Student: The target is a virion structural protein from an unclassified Caudoviricetes virus, and the binder is an antibody Fv.

Target sequence: MFASIKEWFRNHVRTIRIAKLEEKHRKDVKAFLDKIDKWGLTVRKGRVVGNAKDISISNDARVELEVEYKTIVWEHQQALKAL

Starting Fv: VH: QVQLQQSGTELKKPGASVKISCKATGYYFEDYAMEWIKQRPGHGLEWIGEIRPYNGDTNYNENFKGKATFTANTSSNTVYMQLSSLTSEDSAVYYCARDDGLGTLAYWGQGTLVTVSA VL: DIVMTQSQKFMSTSVGDRVSVTCKASQNIDDDLAWYQEKPGQSPKTLIYSATIRNSGVPDRFTGSASGTDFTLTITNVQSEDLAEYFCQQYYSDPDTFGGGTKLEIK

Modelled complex:
Amino acid sequence: MFASIKEWFRNHVRTIRIAKLEEKHRKDVKAFLDKIDKWGLTVRKGRVVGNAKDISISNDARVELEVEYKTIVWEHQQALKAL
Amino acid sequence: QVQLQQSGTELKKPGASVKISCKATGYYFEDYAMEWIKQRPGHGLEWIGEIRPYNGDTNYNENFKGKATFTANTSSNTVYMQLSSLTSEDSAVYYCARDDGLGTLAYWGQGTLVTVSA
Amino acid sequence: DIVMTQSQKFMSTSVGDRVSVTCKASQNIDDDLAWYQEKPGQSPKTLIYSATIRNSGVPDRFTGSASGTDFTLTITNVQSEDLAEYFCQQYYSDPDTFGGGTKLEIK
Repeated sequence: MFASIKEWFRNHVRTIRIAKLEEKHRKDVKAFLDKIDKWGLTVRKGRVVGNAKDISISNDARVELEVEYKTIVWEHQQALKAL
Repeated sequence: QVQLQQSGTELKKPGASVKISCKATGYYFEDYAMEWIKQRPGHGLEWIGEIRPYNGDTNYNENFKGKATFTANTSSNTVYMQLSSLTSEDSAVYYCARDDGLGTLAYWGQGTLVTVSA
Repeated sequence: DIVMTQSQKFMSTSVGDRVSVTCKASQNIDDDLAWYQEKPGQSPKTLIYSATIRNSGVPDRFTGSASGTDFTLTITNVQSEDLAEYFCQQYYSDPDTFGGGTKLEIK
């Protein structure tokens, strides 16, 4: 346990920045899930699937939504990495 | 930092049940699915299923339906797995692991050994 | 269920060498494959996800690659701390399935 006072402050600032990134990520994911919920869709493991049986979506539209979701996740991971 | 702390070793008799806990710290608990993995010598790793603490949604491997039940307590940032009607086949190490949103198991608990013997 | 096959159960290598751990999927899984490292007495740790992307903090001597349903984890300049069991996981479809693991020994 040899952390300096300067290291303690640096870790505190980093913690605040992480919390802000997590809050942004939460909002981005929620906005996306709310958007597709209106169409009866949700995400499981990066794949866009129906909430209930008999939901139909074109393959092109599904792939586009999946790319959008994966981009949200990827950008969050990159932002955390850059801290 | 993300940490997953599991409950301790369990010794049980056949026919009993067990409830394993996994306490999460270092992230917003409701934002990520928690997955459960069984590790048994000679049988490798098996995915048991997942729970989303946000709304309590569960998704089980068909092989574990009726065996495993997941719950979450968002007040304590803890997920639970109950295994029912224990047999010797349930003797294993059980891991909780946090999903990264895409299905990759980014952070793992330390494991909980369950031993079932007469 | 998708079967993930790691045909080499044990491998032995030396510090500084190059070693490749292989994993074959029984069907197309796109790039939805992860590699994990389990060191003795420790929990598994994610090395690679999306078949080729290194997790944060993973040295660049660990590389993932794919050709069709054949996936490879390559370790260059092997270090003594790489003594571990390595296993793959597909997360393309439920249920997730894992390879049987490859134990890497450093001689």

Tutor: All structures and outcomes here are computed predictions, with no experiment to confirm them.

Student: Numbering each chain sequentially, what does VH p.Asn55His do?

Tutor: Predicted binding is essentially unchanged. Neither side chain keeps a steady hold on the target from this CDR-H2 position. The VH Gly101 backbone gains a hydrogen bond to target Tyr69, but the starting design remains the reference.

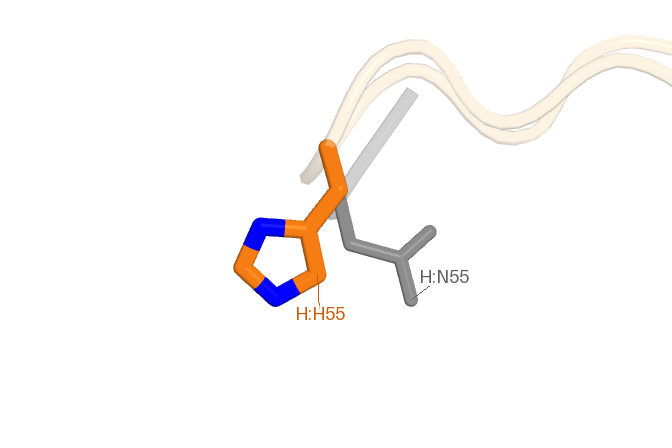
VH p.Asn55His, with no target residue close enough to draw; close-ups show old side chains gray, new ones orange and target residues blue. These views use one predicted model apiece and draw its polar contacts as dashes; the description keeps to bonds found in a majority of the models.

Student: And VH p.Leu102Tyr, in CDR-H3?

Tutor: Predicted affinity decreases. Leucine rests against Lys70 and Val73 on a target helix, whereas the tyrosine variant cannot be placed reliably. Its polar hydroxyl may suit that greasy patch poorly.

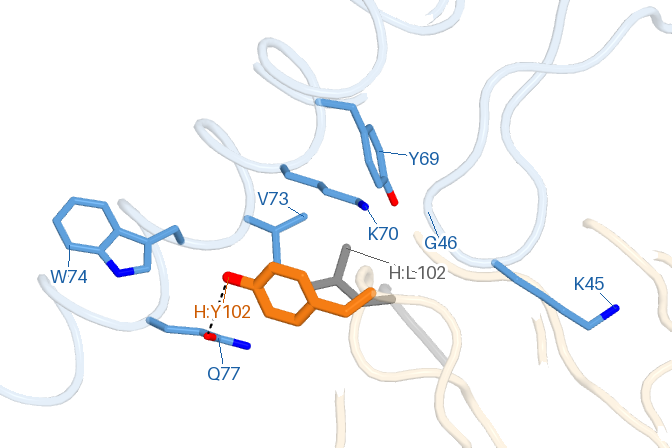
VH p.Leu102Tyr near target Lys70, Val73 and Trp74.

Student: What about VH p.Asp100Leu/VL p.Asp30Ser/VL p.Tyr49His?

Tutor: Predicted binding stays about level, so the reference stands. VH Leu100 lies against target Gln77, which the aspartate only grazed, while VL His49 loses the tyrosine's faint contact there. VL position 30 stays marginal to target Arg47.

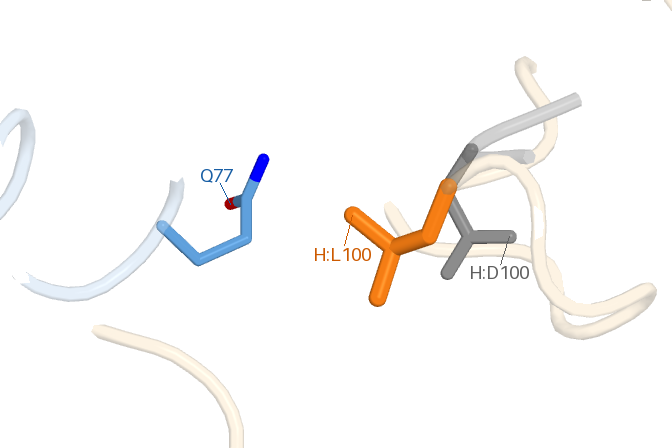
VH p.Asp100Leu beside target Gln77.

Student: How does VH p.Asp31Lys fare?

Tutor: It is expected to be a weaker binder. In CDR-H1, the aspartate sits near the like-charged target Glu22 and leans on target Arg26. Lysine might trade one repulsion for another, but its pose is too uncertain to tell.

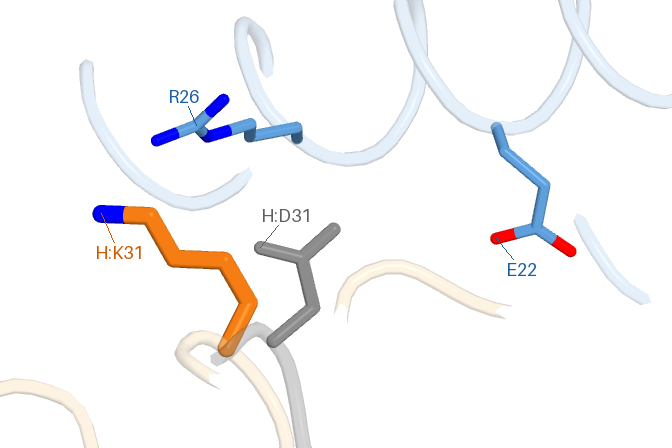
VH p.Asp31Lys laid onto the reference pose, with target Glu22 and Arg26.

Student: And VH p.Tyr54Val/VH p.Gly103Arg?

Tutor: Predicted binding is weaker, with no dependable pose. VH Tyr54 brushed target Lys30, and VH Gly103 brushed target Lys45. Arginine beside that lysine could be unfavorable, though the two replacements cannot be judged separately.

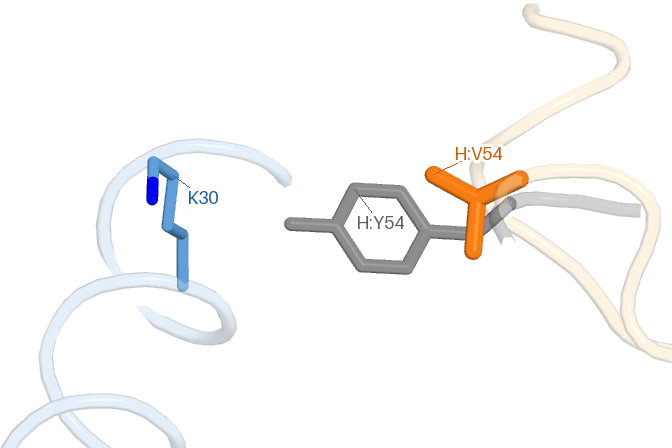
VH p.Tyr54Val laid onto the reference pose, with target Lys30.

Student: What happens with VH p.Tyr32Lys/VH p.Glu50Trp/VL p.Ser56Tyr?

Tutor: Predicted affinity falls. The original contacts were all light: VH Tyr32 with target Glu22, His25 and His76, VH Glu50 with target Lys45, and VL Ser56 with target Lys81. The variant's placement is unreliable, leaving the cause open.

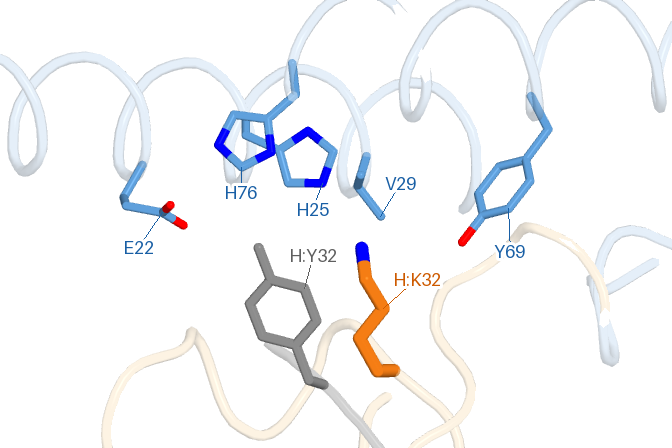
VH p.Tyr32Lys near target Glu22, His25 and His76.

Student: What about VH p.Asn59Ser/VH p.Leu102Phe?

Tutor: Predicted binding is stronger, and this becomes the reference. VH Ser59 preserves the asparagine's hydrogen bond to target Arg44. VH Phe102 keeps target Lys70 and Val73 and also reaches Trp74, plausibly suiting the patch as a ring without tyrosine's hydroxyl. Elsewhere, VH Tyr54 bonds to the target Asp34 backbone, and VL Tyr92 leaves target Arg47. Neither replacement can take sole credit.

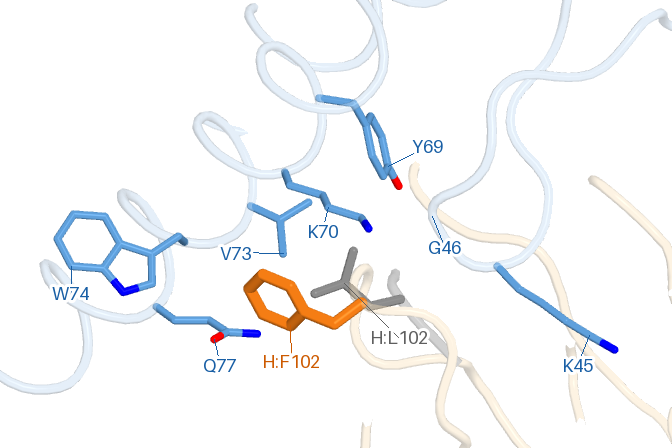
VH p.Leu102Phe with target Lys70, Val73 and Trp74.

Student: From there, what does VH p.Tyr28Asn do?

Tutor: Predicted affinity decreases sharply, and the pose becomes uncertain. This CDR-H1 tyrosine lies across Glu22, Glu23 and Arg26 on a target helix. Asparagine is probably too small and polar to cover that surface.

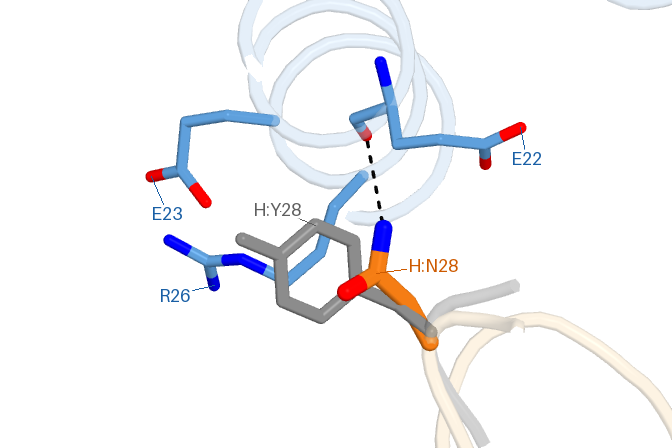
VH p.Tyr28Asn with target Glu22, Glu23 and Arg26.

Student: And VH p.Gly26Ala/VL p.Asp94Thr?

Tutor: That is expected to be a much weaker binder. VH Ala26 loses the glycine's slight touch on target Glu22. In CDR-L3, VL Thr94 still meets target Arg44 but cannot form the aspartate's salt bridge. VL Asp96 picks up that arginine, yet VH Tyr28 loses target Arg26 and VH Tyr54 loses its backbone bond. Either the missing charge or an altered CDR-H1 could be responsible.

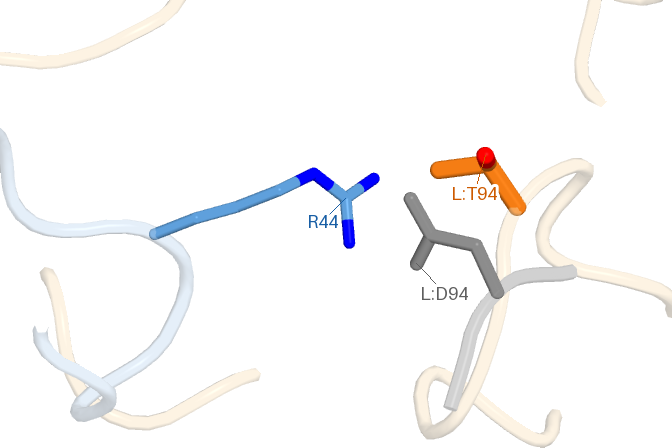
VL p.Asp94Thr beside target Arg44.

Student: How about VH p.Asp31Gly/VH p.Tyr32Pro/VH p.Asp99Gly?

Tutor: Predicted binding is far weaker, and no trustworthy pose emerges. VH Asp31 rested on target Val29, VH Tyr32 hydrogen-bonded to target His25, and VH Asp99 skimmed target Lys45. Proline cannot make that bond and may distort the loop, but the three effects are entangled.

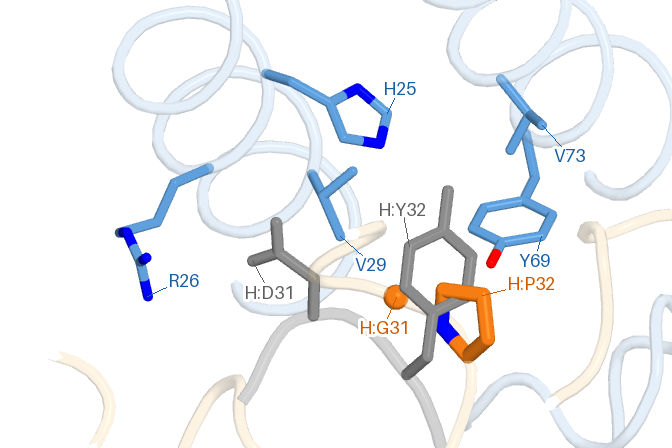
VH p.Asp31Gly/VH p.Tyr32Pro near target His25, Arg26 and Val29.

Student: What does VH p.Gly101Arg give?

Tutor: A decrease in predicted affinity. The CDR-H3 glycine sat lightly against target Gly46, Tyr69, Lys70 and Val73. Arginine presses on target His25, Val29, Tyr69 and Val73, but VH Tyr32 loses its bond to His25 and VH Tyr28 leaves target Glu22. The bulk seems to displace CDR-H1, despite a new salt bridge from VH Asp31 to target Arg26.

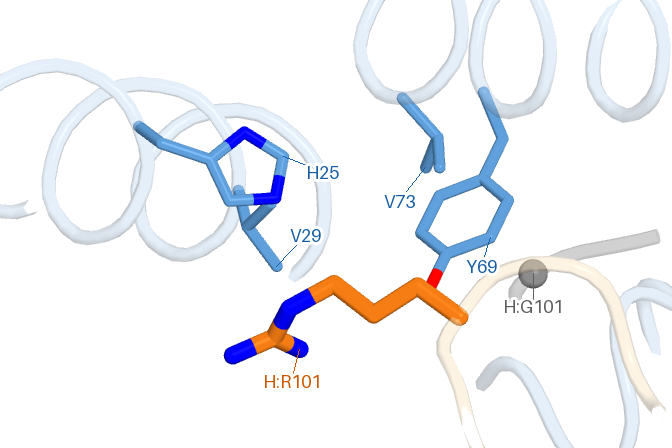
VH p.Gly101Arg among target His25, Val29, Tyr69 and Val73.

Student: And VH p.Asp31Gly alone?

Tutor: Predicted affinity increases, making this the reference. Glycine only skims target Val29, but VH Tyr28 shifts from target Glu22 onto Val29 and Lys30. Removing the side chain apparently lets the ring settle along the helix, although VH Arg52 loses a bond to the target Val43 backbone. The earlier triple's loss therefore probably involves its other replacements.

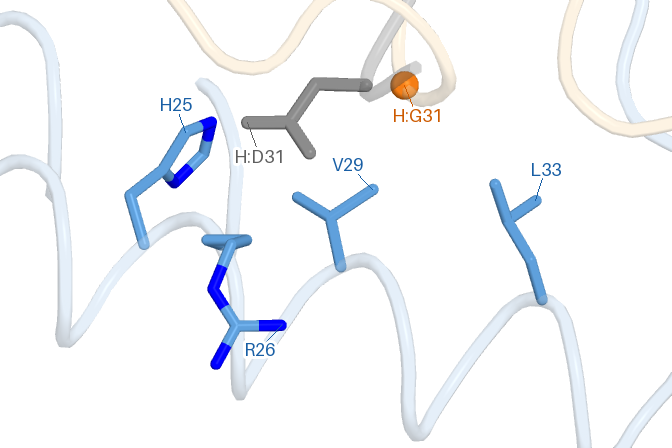
VH p.Asp31Gly near target Arg26, Val29 and Leu33.

Student: What about VH p.Tyr28Arg/VL p.Tyr91Met?

Tutor: Predicted binding is much weaker, without a credible pose. VH Tyr28 covered target Arg26, Val29 and Lys30, while VL Tyr91 only grazed target Lys45. I suspect the lost ring at VH position 28, as with asparagine, compounded by positive charge among basic neighbors.

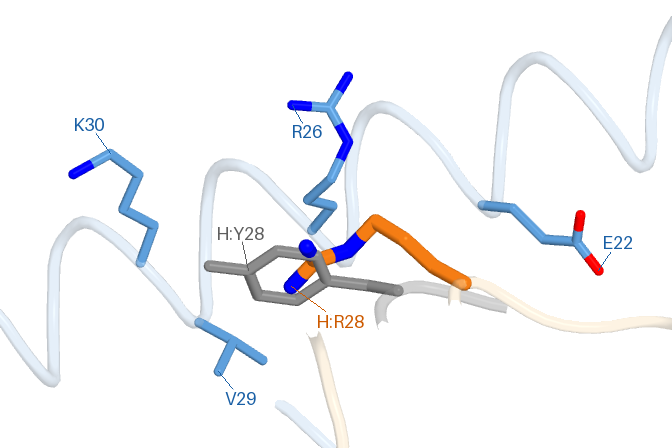
VH p.Tyr28Arg with target Arg26, Val29 and Lys30.

Student: And VH p.Gly31Val/VH p.Arg52Gln/VL p.Tyr91Ser?

Tutor: This variant is expected to be a weaker binder. VH Val31 contacts target Arg26 and Val29, and VH Tyr28 loses Val29 and Lys30, suggesting competition for space. VH Gln52 exchanges a like-charge contact with target Arg44 for a bond to the target Val43 backbone. VL Ser91 stays peripheral to target Lys45, while VH Phe102 gains target Gly46 and Tyr69.

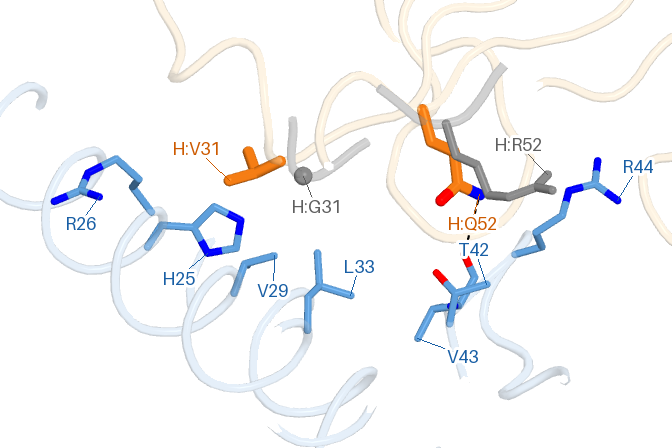
VH p.Arg52Gln/VH p.Gly31Val with target Arg26, Val29, Val43 and Arg44.

Student: How does VH p.Asn55His/VH p.Asp57Lys/VL p.Tyr91Ser fare?

Tutor: Predicted binding is stronger, so it becomes the reference. VH His55 and VH Lys57 both hydrogen-bond to Asn51 in a target loop that their predecessors scarcely reached. VH Phe102 again gains target Gly46 and Tyr69, perhaps because the small VL Ser91 leaves it room. The histidine alone made no difference earlier, so the gain may depend on its partners.

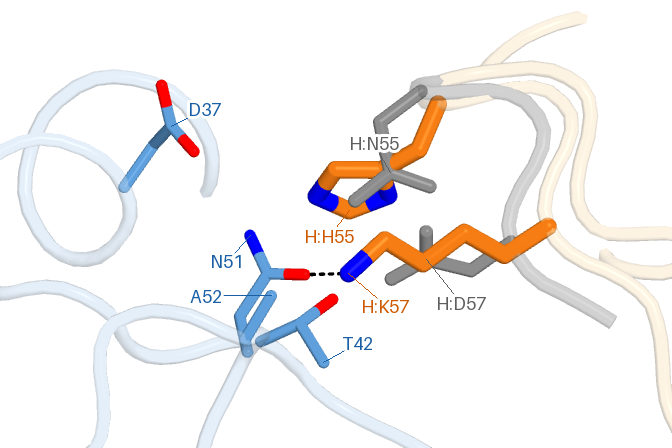
VH p.Asn55His/VH p.Asp57Lys near target Asp37 and Asn51.

Student: And VH p.Glu30Asp/VH p.Arg52Gln/VH p.Ala106Glu?

Tutor: Predicted affinity holds roughly steady, and the reference stays. VH position 30 remains without stable contact, and VH Glu106 comes just within reach of target Gln77. VH Gln52 again swaps target Arg44 for the Val43 backbone, with no evident benefit from relieving that repulsion.

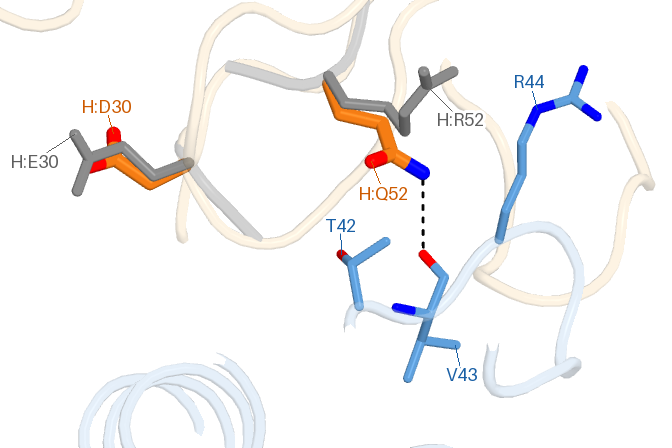
VH p.Arg52Gln/VH p.Glu30Asp with target Thr42, Val43 and Arg44.

Student: Which design is best overall?

Tutor: The one carrying VH p.Asp31Gly/VH p.Asn55His/VH p.Asp57Lys/VH p.Asn59Ser/VH p.Leu102Phe/VL p.Tyr91Ser. It is expected to be a far stronger binder than the start, and its interface is confidently modelled.

Final Fv: VH: QVQLQQSGTELKKPGASVKISCKATGYYFEGYAMEWIKQRPGHGLEWIGEIRPYHGKTSYNENFKGKATFTANTSSNTVYMQLSSLTSEDSAVYYCARDDGFGTLAYWGQGTLVTVSA VL: DIVMTQSQKFMSTSVGDRVSVTCKASQNIDDDLAWYQEKPGQSPKTLIYSATIRNSGVPDRFTGSASGTDFTLTITNVQSEDLAEYFCQQSYSDPDTFGGGTKLEIK

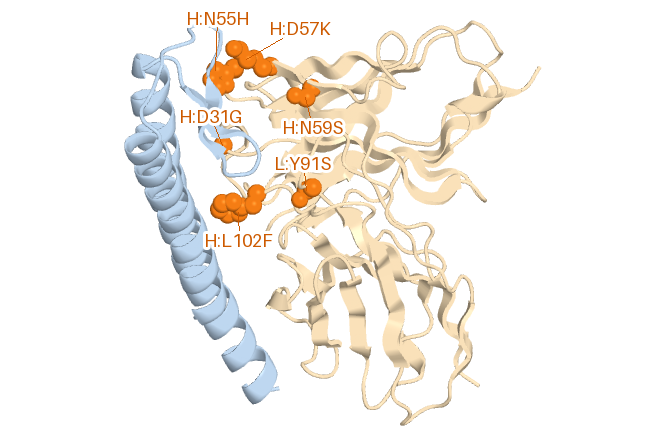
The final complex, with the target pale blue, the binder pale orange and side chains that differ from the start as orange spheres.

Student: So what does this target want from a binder?

Tutor: The predictions favor aromatic rings on its helices: VH Tyr28 over target Arg26, Val29 and Lys30, VH Tyr32 at target His25, VH Tyr54 along target Leu33, Asp34 and Asp37, and VH Phe102 against target Tyr69, Lys70 and Val73. They favor glycine at VH 31 and 101, apparently to give neighbors room, and perhaps a small residue at VL 91.

Target Arg44 and Lys45 are met by the acidic VH Glu50, VL Asp94 and VL Asp96, with VH Ser59 adding a hydrogen bond. Target Asn51 takes polar partners at VH 55 and 57.

The predictions argue against losing the ring at VH 28, adding bulk at VH 31 or 101, and placing tyrosine at VH 102. Less certainly, since those replacements came in combinations, they discourage removing VH Tyr32 or the acids facing target Arg44 and Lys45.